Biochemist: One tyrosine stands out on this target, an aromatic ring on a strand within reach of a nanobody's second loop. The target is the Tox-REase-5 domain-containing protein from Neisseria weixii, and the binder is a nanobody (VHH). Both chains are numbered sequentially from their first residue, so antibody numbering schemes don't apply.
Target: MSVADSSRDSIVPALVYNNPDSNGNHFVKFDGYEILPDGTVQLIDSKTQLPLWSETTQRSTALNLERVANAVKQNPNFKVMYEFPDETSRNDAFEFIRDSGFAKQIQTRVRE
Starting binder: EVQLVESGGGLVQAGGSLRLSCVASGIDIGNYPIAWYRQPPGNERDWVATIIGDDSHYADSVKGRFTVSRDNAKNTLYLQMNSLEPEDTATYYCWDQFHRIWGQGTLVTVSS

This is the structural model for those sequences.
Amino acid sequence: MSVADSSRDSIVPALVYNNPDSNGNHFVKFDGYEILPDGTVQLIDSKTQLPLWSETTQRSTALNLERVANAVKQNPNFKVMYEFPDETSRNDAFEFIRDSGFAKQIQTRVRE
Amino acid sequence: EVQLVESGGGLVQAGGSLRLSCVASGIDIGNYPIAWYRQPPGNERDWVATIIGDDSHYADSVKGRFTVSRDNAKNTLYLQMNSLEPEDTATYYCWDQFHRIWGQGTLVTVSS
């Protein structure tokens, strides 16, 4: 896991990536992490739902997913898991992520 | 350029202890998740332990016997290995996930 210094006494799990359309390093920050049995760091972001209620929010969400997916592609030893409170919100997110082309980079599960 | 150099390997009898060192250059080791892996003869590399910030994580096979730690002033990662078993025989590597850099490895042989 790449670690970006966020404050004086905390370390926030983050992925650093380069965006070819803009200058400098960019970061995607996450709520937490877990370490899988093979040592892979799985980054975890807890969501209520993806914003999908209009064409405009769907487009904005797809752009954000693309940024996350690019960060994962540039950091292949990391995985990303989005957690949702119920199967409805998880399924909606999974379908949108899959249809946007990012199912390999961004996994989903129900939060326990 | 980022470099990781392991040392401290050697021959030890079962039940013994060794401390491995991984000296980093080109990065501040406290800002990145650094891990220990090992490769037993004729086998794939296995995850051993990871330190992220102040948190330490271990593979089940080494919990309670191995301790990972970091000395930021010396830019060095340590692996204290106690109660060594013949199954711990391997080349031990440190790994920087962010820069995708392996060290050269240090051989640990545990004799029965």
């Amino acid at each position: 896991m790449s670690v970006a210094d966020s404050s004086r006494d905390s370390i926030v799990p983050a992925l650093v990536y380069n965006n070819p359309d803009s200058n400098g390093n960019h970061f995607v920050k996450f709520d937490g992490y877990e370490i899988l049995p093979d040592g892979t760091v799985q980054l975890i972001d807890s969501k209520t739902q993806l914003p999908l209620w209009s064409e405009t929010t769907q487009r904005s969400t797809a752009l954000n997913l693309e940024r996350v997916a690019n960060a994962v592609k540039q950091n292949p030893n990391f995985k990303v898991m989005y957690e949702f409170p119920d199967e409805t919100s998880r399924n909606d997110a999974f379908e949108f992520i899959r249809d946007s082309g990012f199912a390999k980079q961004i996994q989903t599960r129900v939060r326990e | 350029e980022v470099q990781l150099v392991e040392s401290g390997g050697g021959l030890v009898q079962a039940g013994g202890s060794l401390r491995l060192s991984c000296v980093a250059s080109g990065i501040d080791i406290g800002n990145y998740p650094i891990a220990w892996y090992r490769q037993p003869p004729g086998n794939e590399r296995d995850w051993v332990a990871t330190i992220i910030g102040d948190d330490s994580h271990y593979a089940d096979s080494v919990k309670g016997r191995f301790t990972v730690s970091r000395d930021n002033a010396k830019n060095t990662l340590y692996l204290q290995m106690n109660s060594l078993e013949p199954e711990d025989t391997a080349t031990y590597y440190c790994w920087d996930q962010f820069h995708r850099i392996w060290g050269q490895g240090t051989l640990v042989t545990v004799s029965s």
What does that tyrosine meet at the outset?

Structural biologist: It is target Tyr33. Binder Ile52 packs against it, while binder Asp55 and His57 hydrogen-bond to it. Elsewhere, binder Pro33 lies on target Val3 and Phe78, and the third loop reaches target Ser2, Pro76, Asn77 and Phe78. The structures and the binding effects discussed here all come from a prediction model; they are plausible estimates, and nothing has been measured.

Biochemist: Start with Ile52, in CDR2. What does p.Ile52Pro do?

Structural biologist: The swap is predicted to be damaging, so the starting design stays the best design so far. Ile52 packs on target Tyr33, but the model can't place the proline variant reliably, so its new contacts are unknown. Proline's rigid ring probably suits this loop position poorly.

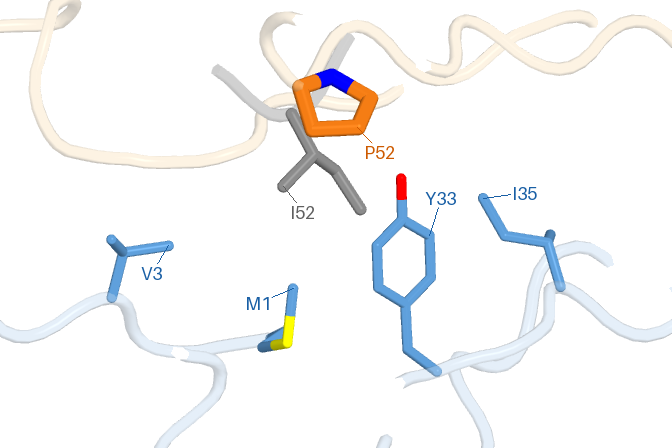
p.Ile52Pro laid onto the earlier design's pose, with the old side chain in gray, the new one in orange and target residues Met1, Val3, Tyr33 and Ile35 in blue. Throughout, dashed lines are the polar contacts of just the one model drawn; the text goes by what most predictions agree on, which may be fewer bonds.

Biochemist: Next, CDR1. How does the paired swap p.Asn31Asp/p.Pro33Lys fare?

Structural biologist: The pair is expected to reduce affinity, and it is not carried forward. Asn31 has no steady target contact beforehand, whereas Pro33 packs on target Val3 and Phe78. The variant's pose is too uncertain to read. Putting a charged lysine against that nonpolar patch may be unfavorable, but the pair doesn't show which swap matters.

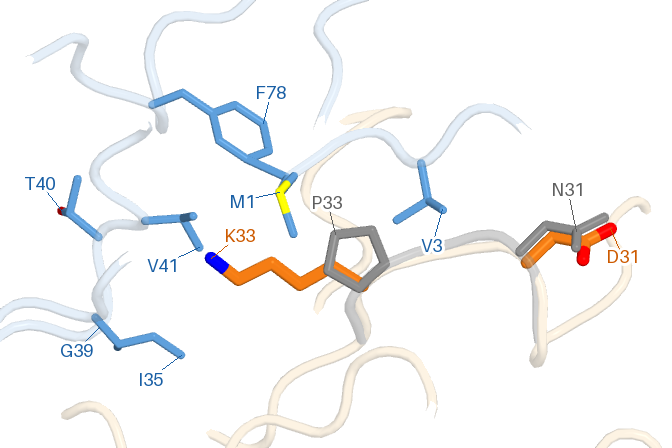
p.Asn31Asp/p.Pro33Lys laid onto the earlier design's pose, near target residues Val3, Thr40, Val41 and Phe78.

Biochemist: In CDR3, Gln97 sits over target Asn77 and Phe78. What about p.Gln97Gly?

Structural biologist: It is predicted to be tolerated, with no real gain, so the best design so far is unchanged. The glutamine side chain hydrogen-bonds to the backbone of target Asn77 and packs on Asn77 and Phe78; glycine only grazes both. Binder Tyr37 also loses its hydrogen bond to the backbone of target Asp38. The contacts alone would suggest a cost, and they don't explain why none is predicted.

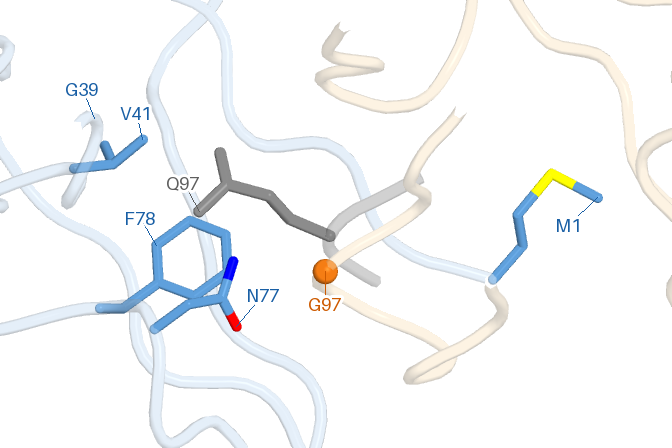
p.Gln97Gly near target residues Asn77 and Phe78.

Biochemist: Back to the first two loops: p.Pro33Tyr/p.Ile52Asn?

Structural biologist: This design is less likely to bind, by the model, and is set aside. It puts at risk Pro33's packing on target Val3 and Phe78 and Ile52's packing on Tyr33, though no trustworthy pose shows what replaces them. Polar asparagine is probably a poor substitute for isoleucine against an aromatic ring, but tyrosine at 33 could share the blame.

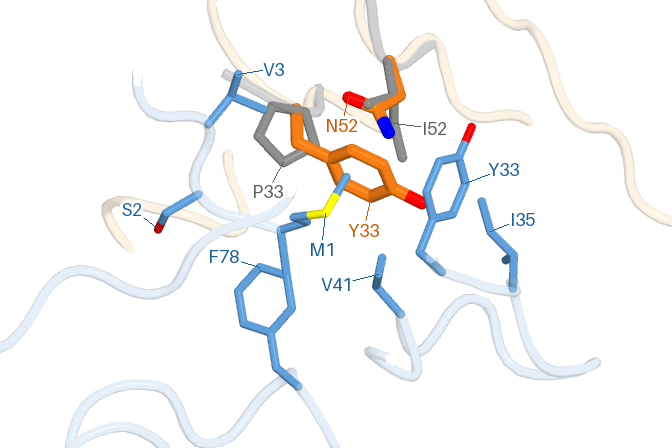
p.Pro33Tyr/p.Ile52Asn laid onto the earlier design's pose, near target residues Val3, Tyr33 and Phe78.

Biochemist: And a smaller side chain at 33, with a longer acid in CDR2: p.Pro33Ala/p.Asp55Glu?

Structural biologist: Affinity is expected to stay about level, so the starting design still leads. Ala33 makes only light contact with target Met1 and Val3, and Glu55 merely brushes Tyr33, where Asp55 had a hydrogen bond. Since both contacts weaken without a predicted penalty, neither looks essential here, although one swap could be masking the other.

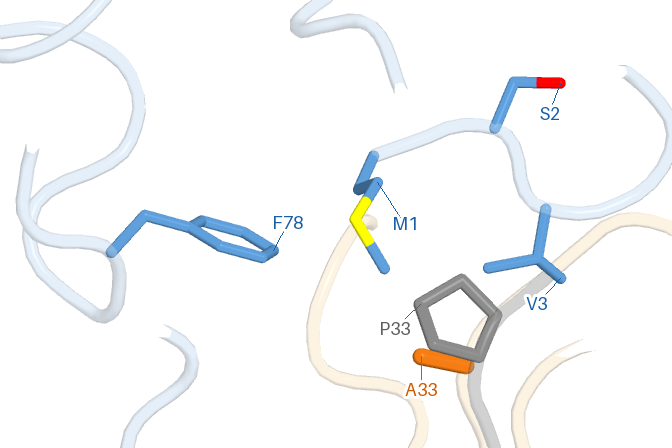
p.Pro33Ala, from the paired design, near target residues Met1, Val3 and Phe78.

Biochemist: What happens with p.Gly53Arg/p.His57Asn, both in CDR2?

Structural biologist: The pair is predicted to bind more weakly, and it is dropped. Gly53 lies lightly against target Ile11, while His57 hydrogen-bonds to Tyr33 and packs on Tyr33 and Ile35. The variant's pose is unreliable. Losing the histidine ring or adding a bulky charge beside Ile11 could each contribute; the pair can't separate them.

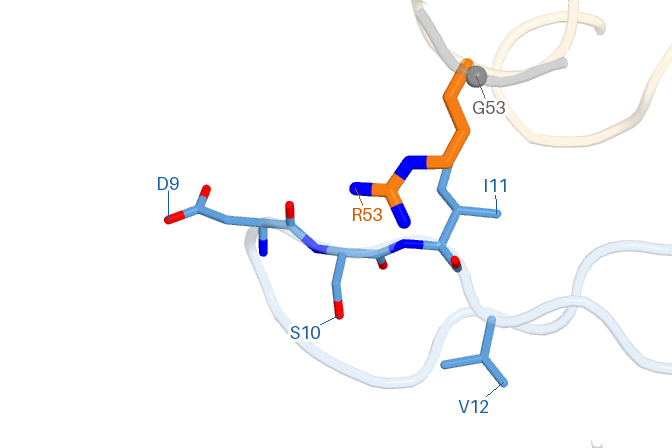
p.Gly53Arg, from the paired design, laid onto the earlier design's pose near target residues Ser10, Ile11 and Val12.

Biochemist: Now CDR1 and CDR3 together: p.Pro33Ile/p.Gln97Pro?

Structural biologist: This pair is predicted to be advantageous, and becomes the best design so far. Ile33 packs on target Val41 and Phe78, where Pro33 had Val3 and Phe78. Pro97 still packs on Phe78, and a hydrogen bond to Asn77 now comes from the binder's backbone instead of the glutamine side chain. A nonpolar isoleucine plausibly suits the Val41 and Phe78 surface, but the gain belongs to the pair.

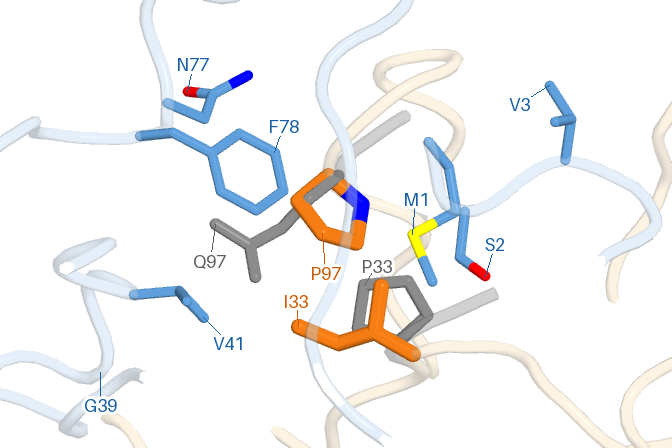
p.Pro33Ile/p.Gln97Pro near target residues Val41, Asn77 and Phe78.

Biochemist: With Ile33 and Pro97 in place, what does p.Phe98Asn do at the neighboring CDR3 position?

Structural biologist: It is tolerated, by the model, but brings no advantage, so Phe98 stays. Phenylalanine packs on target Asn75. Asparagine's side chain instead hydrogen-bonds to the backbone of Met1 and packs on Met1 and Phe78. The new polar contact may make up for the lost aromatic ring.

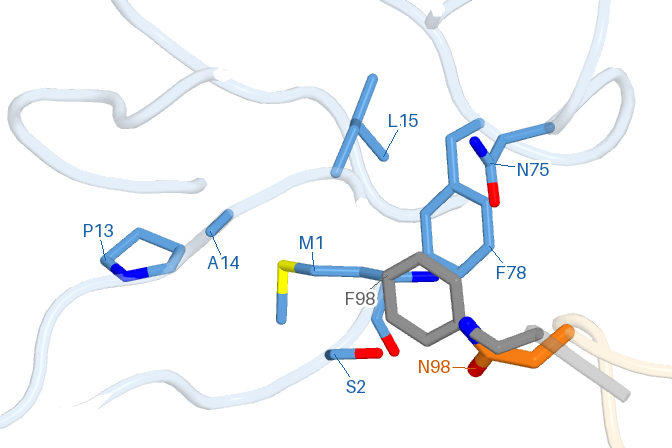
p.Phe98Asn near target residues Met1, Asn75 and Phe78.

Biochemist: Asp28 is in CDR1, toward the edge. Does p.Asp28Leu change anything?

Structural biologist: Hardly: predicted affinity is about the same, and the swap isn't kept. Neither aspartate nor leucine has a steady contact with the target, which fits the flat result.

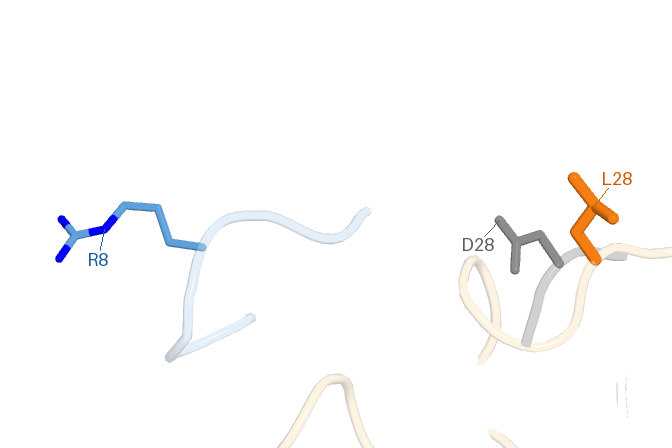
p.Asp28Leu near target residue Arg8.

Biochemist: Then p.Asp28Thr/p.Asp55Glu, which revisits the acid near target Tyr33?

Structural biologist: Again no clear shift is expected, and the best design so far stands. Position 28 remains without a steady contact. In this background Asp55 only skims Tyr33, and Glu55 gains a hydrogen bond to it, probably because its side chain is longer. Meanwhile, binder Arg100 loses its packing on target Asn77, which may offset that.

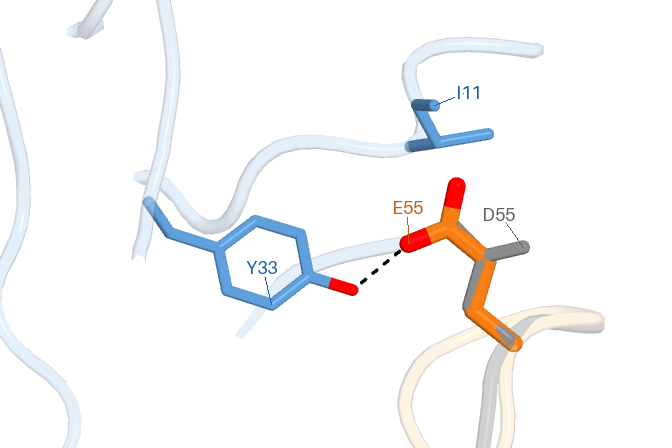
p.Asp55Glu, from the paired design, near target residues Ile11 and Tyr33.

Biochemist: Tyr32 in CDR1 packs on target Met1. What if its hydroxyl goes, with p.Tyr32Phe?

Structural biologist: The swap is predicted to be neutral, so Tyr32 is retained. Phe32 gives up the packing on Met1 for a faint touch on Val3. The aromatic ring is still present, which may be why so little changes.

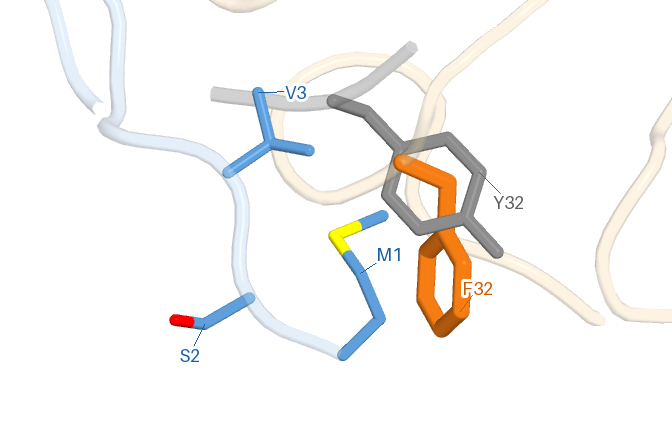
p.Tyr32Phe near target residues Met1 and Val3.

Biochemist: Next to it, p.Asn31Ser?

Structural biologist: That is also tolerated in the predictions, without improvement, and Asn31 remains. Asparagine lightly touches target Met1, Ser2, Val3 and Asp5; serine keeps only the light touches on Met1 and Val3. Exchanging one small polar side chain for another at a loose contact plausibly matters little.

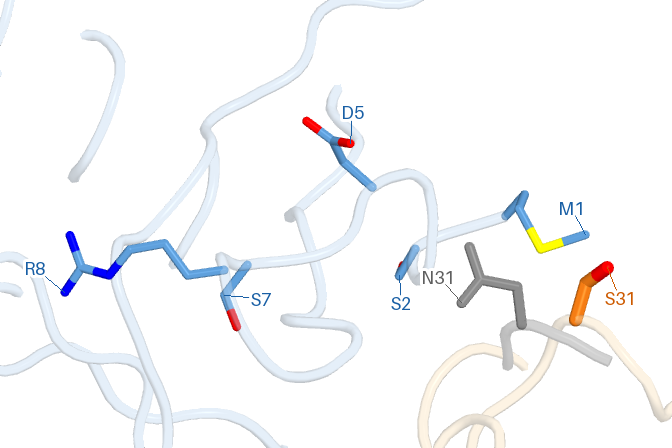
p.Asn31Ser near target residues Met1, Ser2 and Asp5.

Biochemist: Return to 98, this time keeping the ring and adding a hydroxyl: p.Phe98Tyr?

Structural biologist: This swap is expected to enhance affinity, and Tyr98 is carried forward. Phe98 packs on target Asn75; Tyr98 packs on Ser2, Val16 and Asn75. Binder Arg100 loses its packing on Asn77, yet the prediction still improves. A ring with a polar end probably suits this mix of polar and nonpolar residues.

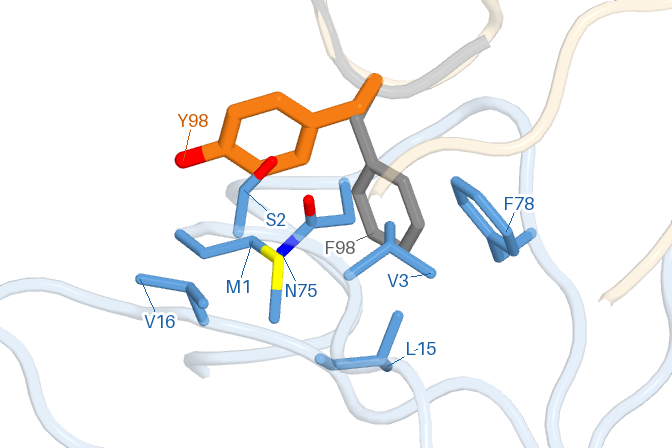
p.Phe98Tyr near target residues Ser2, Val16 and Asn75.

Biochemist: That leaves Arg100, also in CDR3, against target Pro76. How does p.Arg100Asn do?

Structural biologist: It is more likely to bind, by the model, so Asn100 joins the best design so far. Arginine packs on Pro76, whereas asparagine has only a slight contact with Asn77. The listed contacts don't account for the gain.

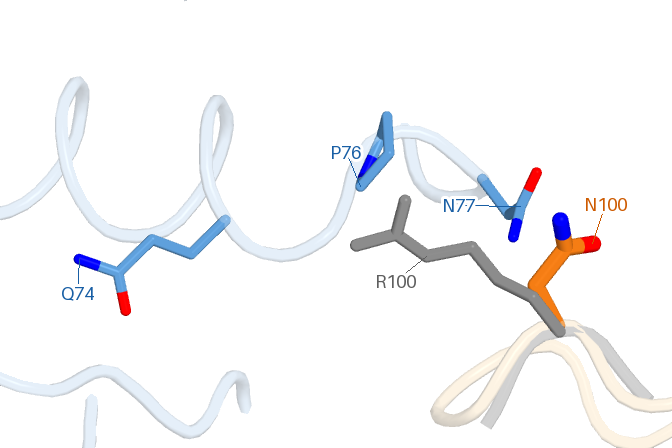
p.Arg100Asn near target residues Pro76 and Asn77.

Biochemist: In this new background, consider p.Trp95His/p.Tyr98Ile, both in CDR3.

Structural biologist: The pair is predicted to be damaging, and both original residues stay. Trp95 packs on target Asn77, but His95 barely reaches it. Tyr98 now hydrogen-bonds to the backbone of Ala14 and packs on Phe78; Ile98 packs on Met1, Ser2 and Phe78 but cannot make a side-chain hydrogen bond. Pro97 gains packing on Asn77, while Ile33 and Ile52 lose Pro13, and Thr50 loses Ile35. The missing polar contact may hurt, though the tryptophan swap is tangled up with it.

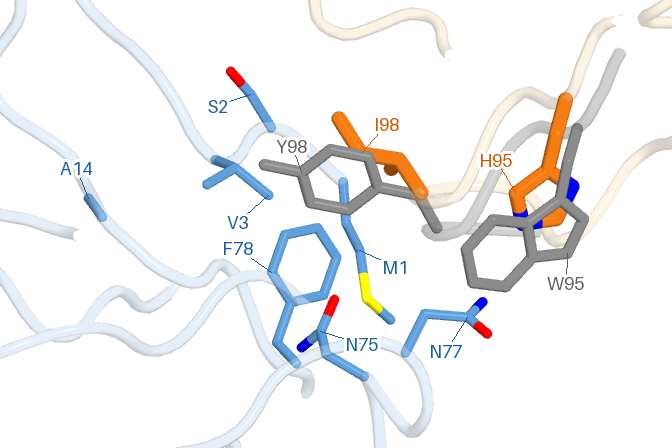
p.Trp95His/p.Tyr98Ile near target residues Ala14, Asn77 and Phe78.

Biochemist: What about a charge at 98, in p.Pro97Ala/p.Tyr98Lys?

Structural biologist: The model expects weaker binding, so this design is not adopted. Ala97 preserves the backbone hydrogen bond to target Asn77 and the packing on Phe78. Lys98 hydrogen-bonds to the backbone of Val16 and Gln74 and to Asn75, and packs on Asn75, but it gives up Ala14 and Phe78. Ile33 gains Met1. Loss of the tyrosine's contacts is the likelier problem, although the paired swap leaves some doubt.

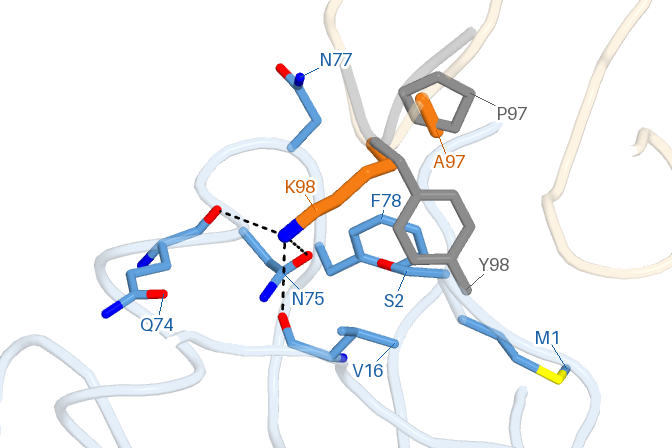
p.Pro97Ala/p.Tyr98Lys near target residues Val16, Gln74, Asn75 and Phe78.

Biochemist: And a small addition in CDR2, p.Gly53Ala?

Structural biologist: It is predicted to make no real difference, and Gly53 is kept. Alanine packs on target Ile11, which glycine only brushes. One extra methyl group probably adds too little to matter.

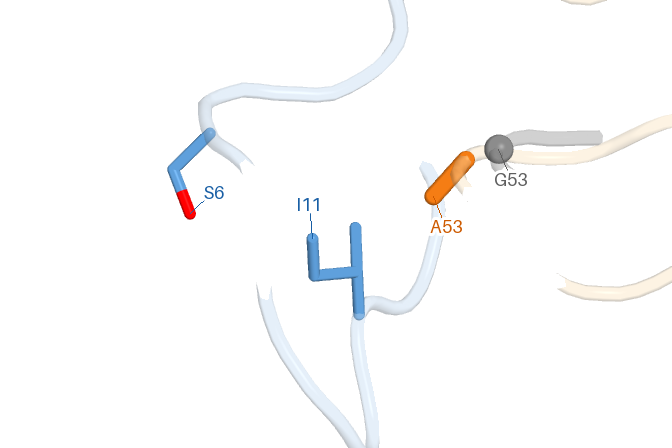
p.Gly53Ala near target residue Ile11.

Biochemist: Position 98 once more, on its own: p.Tyr98Asn?

Structural biologist: The swap is predicted to bind more weakly, and Tyr98 remains. Asn98 hydrogen-bonds to the backbone of target Met1 and packs on Met1 and Phe78, but the bond to the backbone of Ala14 is gone. Ile33 and Ile52 also lose their packing on Pro13. Asparagine was neutral against phenylalanine, so what it fails to replace is probably what tyrosine adds.

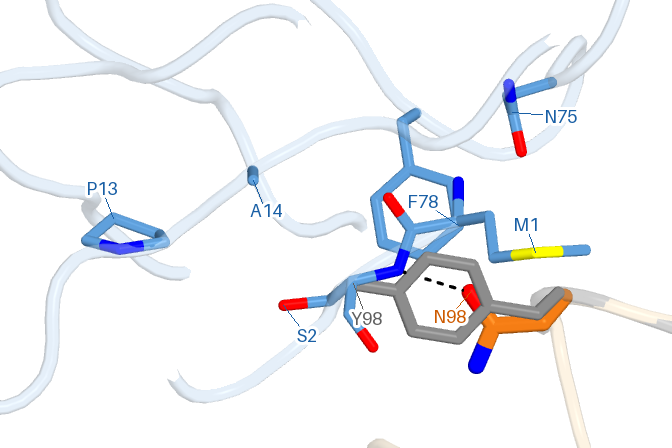
p.Tyr98Asn near target residues Met1, Ala14 and Phe78.

Biochemist: Which design is the overall best, then?

Structural biologist: The one carrying p.Pro33Ile/p.Gln97Pro/p.Phe98Tyr/p.Arg100Asn. It is predicted to bind far more tightly than the starting design, with a confidently modelled interface.
Final binder: EVQLVESGGGLVQAGGSLRLSCVASGIDIGNYIIAWYRQPPGNERDWVATIIGDDSHYADSVKGRFTVSRDNAKNTLYLQMNSLEPEDTATYYCWDPYHNIWGQGTLVTVSS

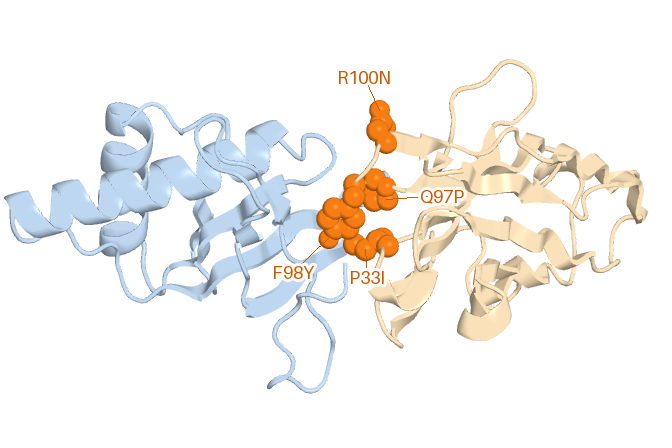
The whole final complex, with the target in pale blue, the binder in pale orange and the side chains that differ from the start as orange spheres.

Biochemist: So what does this target want from a binder?

Structural biologist: The predictions favor a nonpolar core flanked by well-placed polar contacts. At 33, isoleucine packs on target Pro13 and Phe78; lysine and tyrosine there each appear in a weaker pair, so they are doubtful choices. At 52, isoleucine bridges Pro13 and Tyr33. Proline is predicted to be damaging there on its own, and asparagine is suspect from a pair.

Position 98 gives the clearest lesson: tyrosine, with both a ring and a hydroxyl, is favored over phenylalanine and asparagine in single swaps. Isoleucine and lysine also look unfavorable, but only in pairs. Beside it, Pro97 keeps a backbone hydrogen bond to Asn77 and packs on Phe78. Alanine can make the same contacts, so proline's own contribution is unsettled.

Trp95 on Asn77 and His57 on Tyr33 and Ile35 are sensible to keep, though each was changed only alongside another residue. In the framework, Tyr37 and Trp47 hold the edge around Asp38, but neither was varied. At 100, asparagine is favored over arginine, for reasons the contacts don't reveal. Positions 28, 31, 32 and 53 accept modest swaps with little predicted effect, so they offer room for other needs; a large charged residue at 53 remains a risk.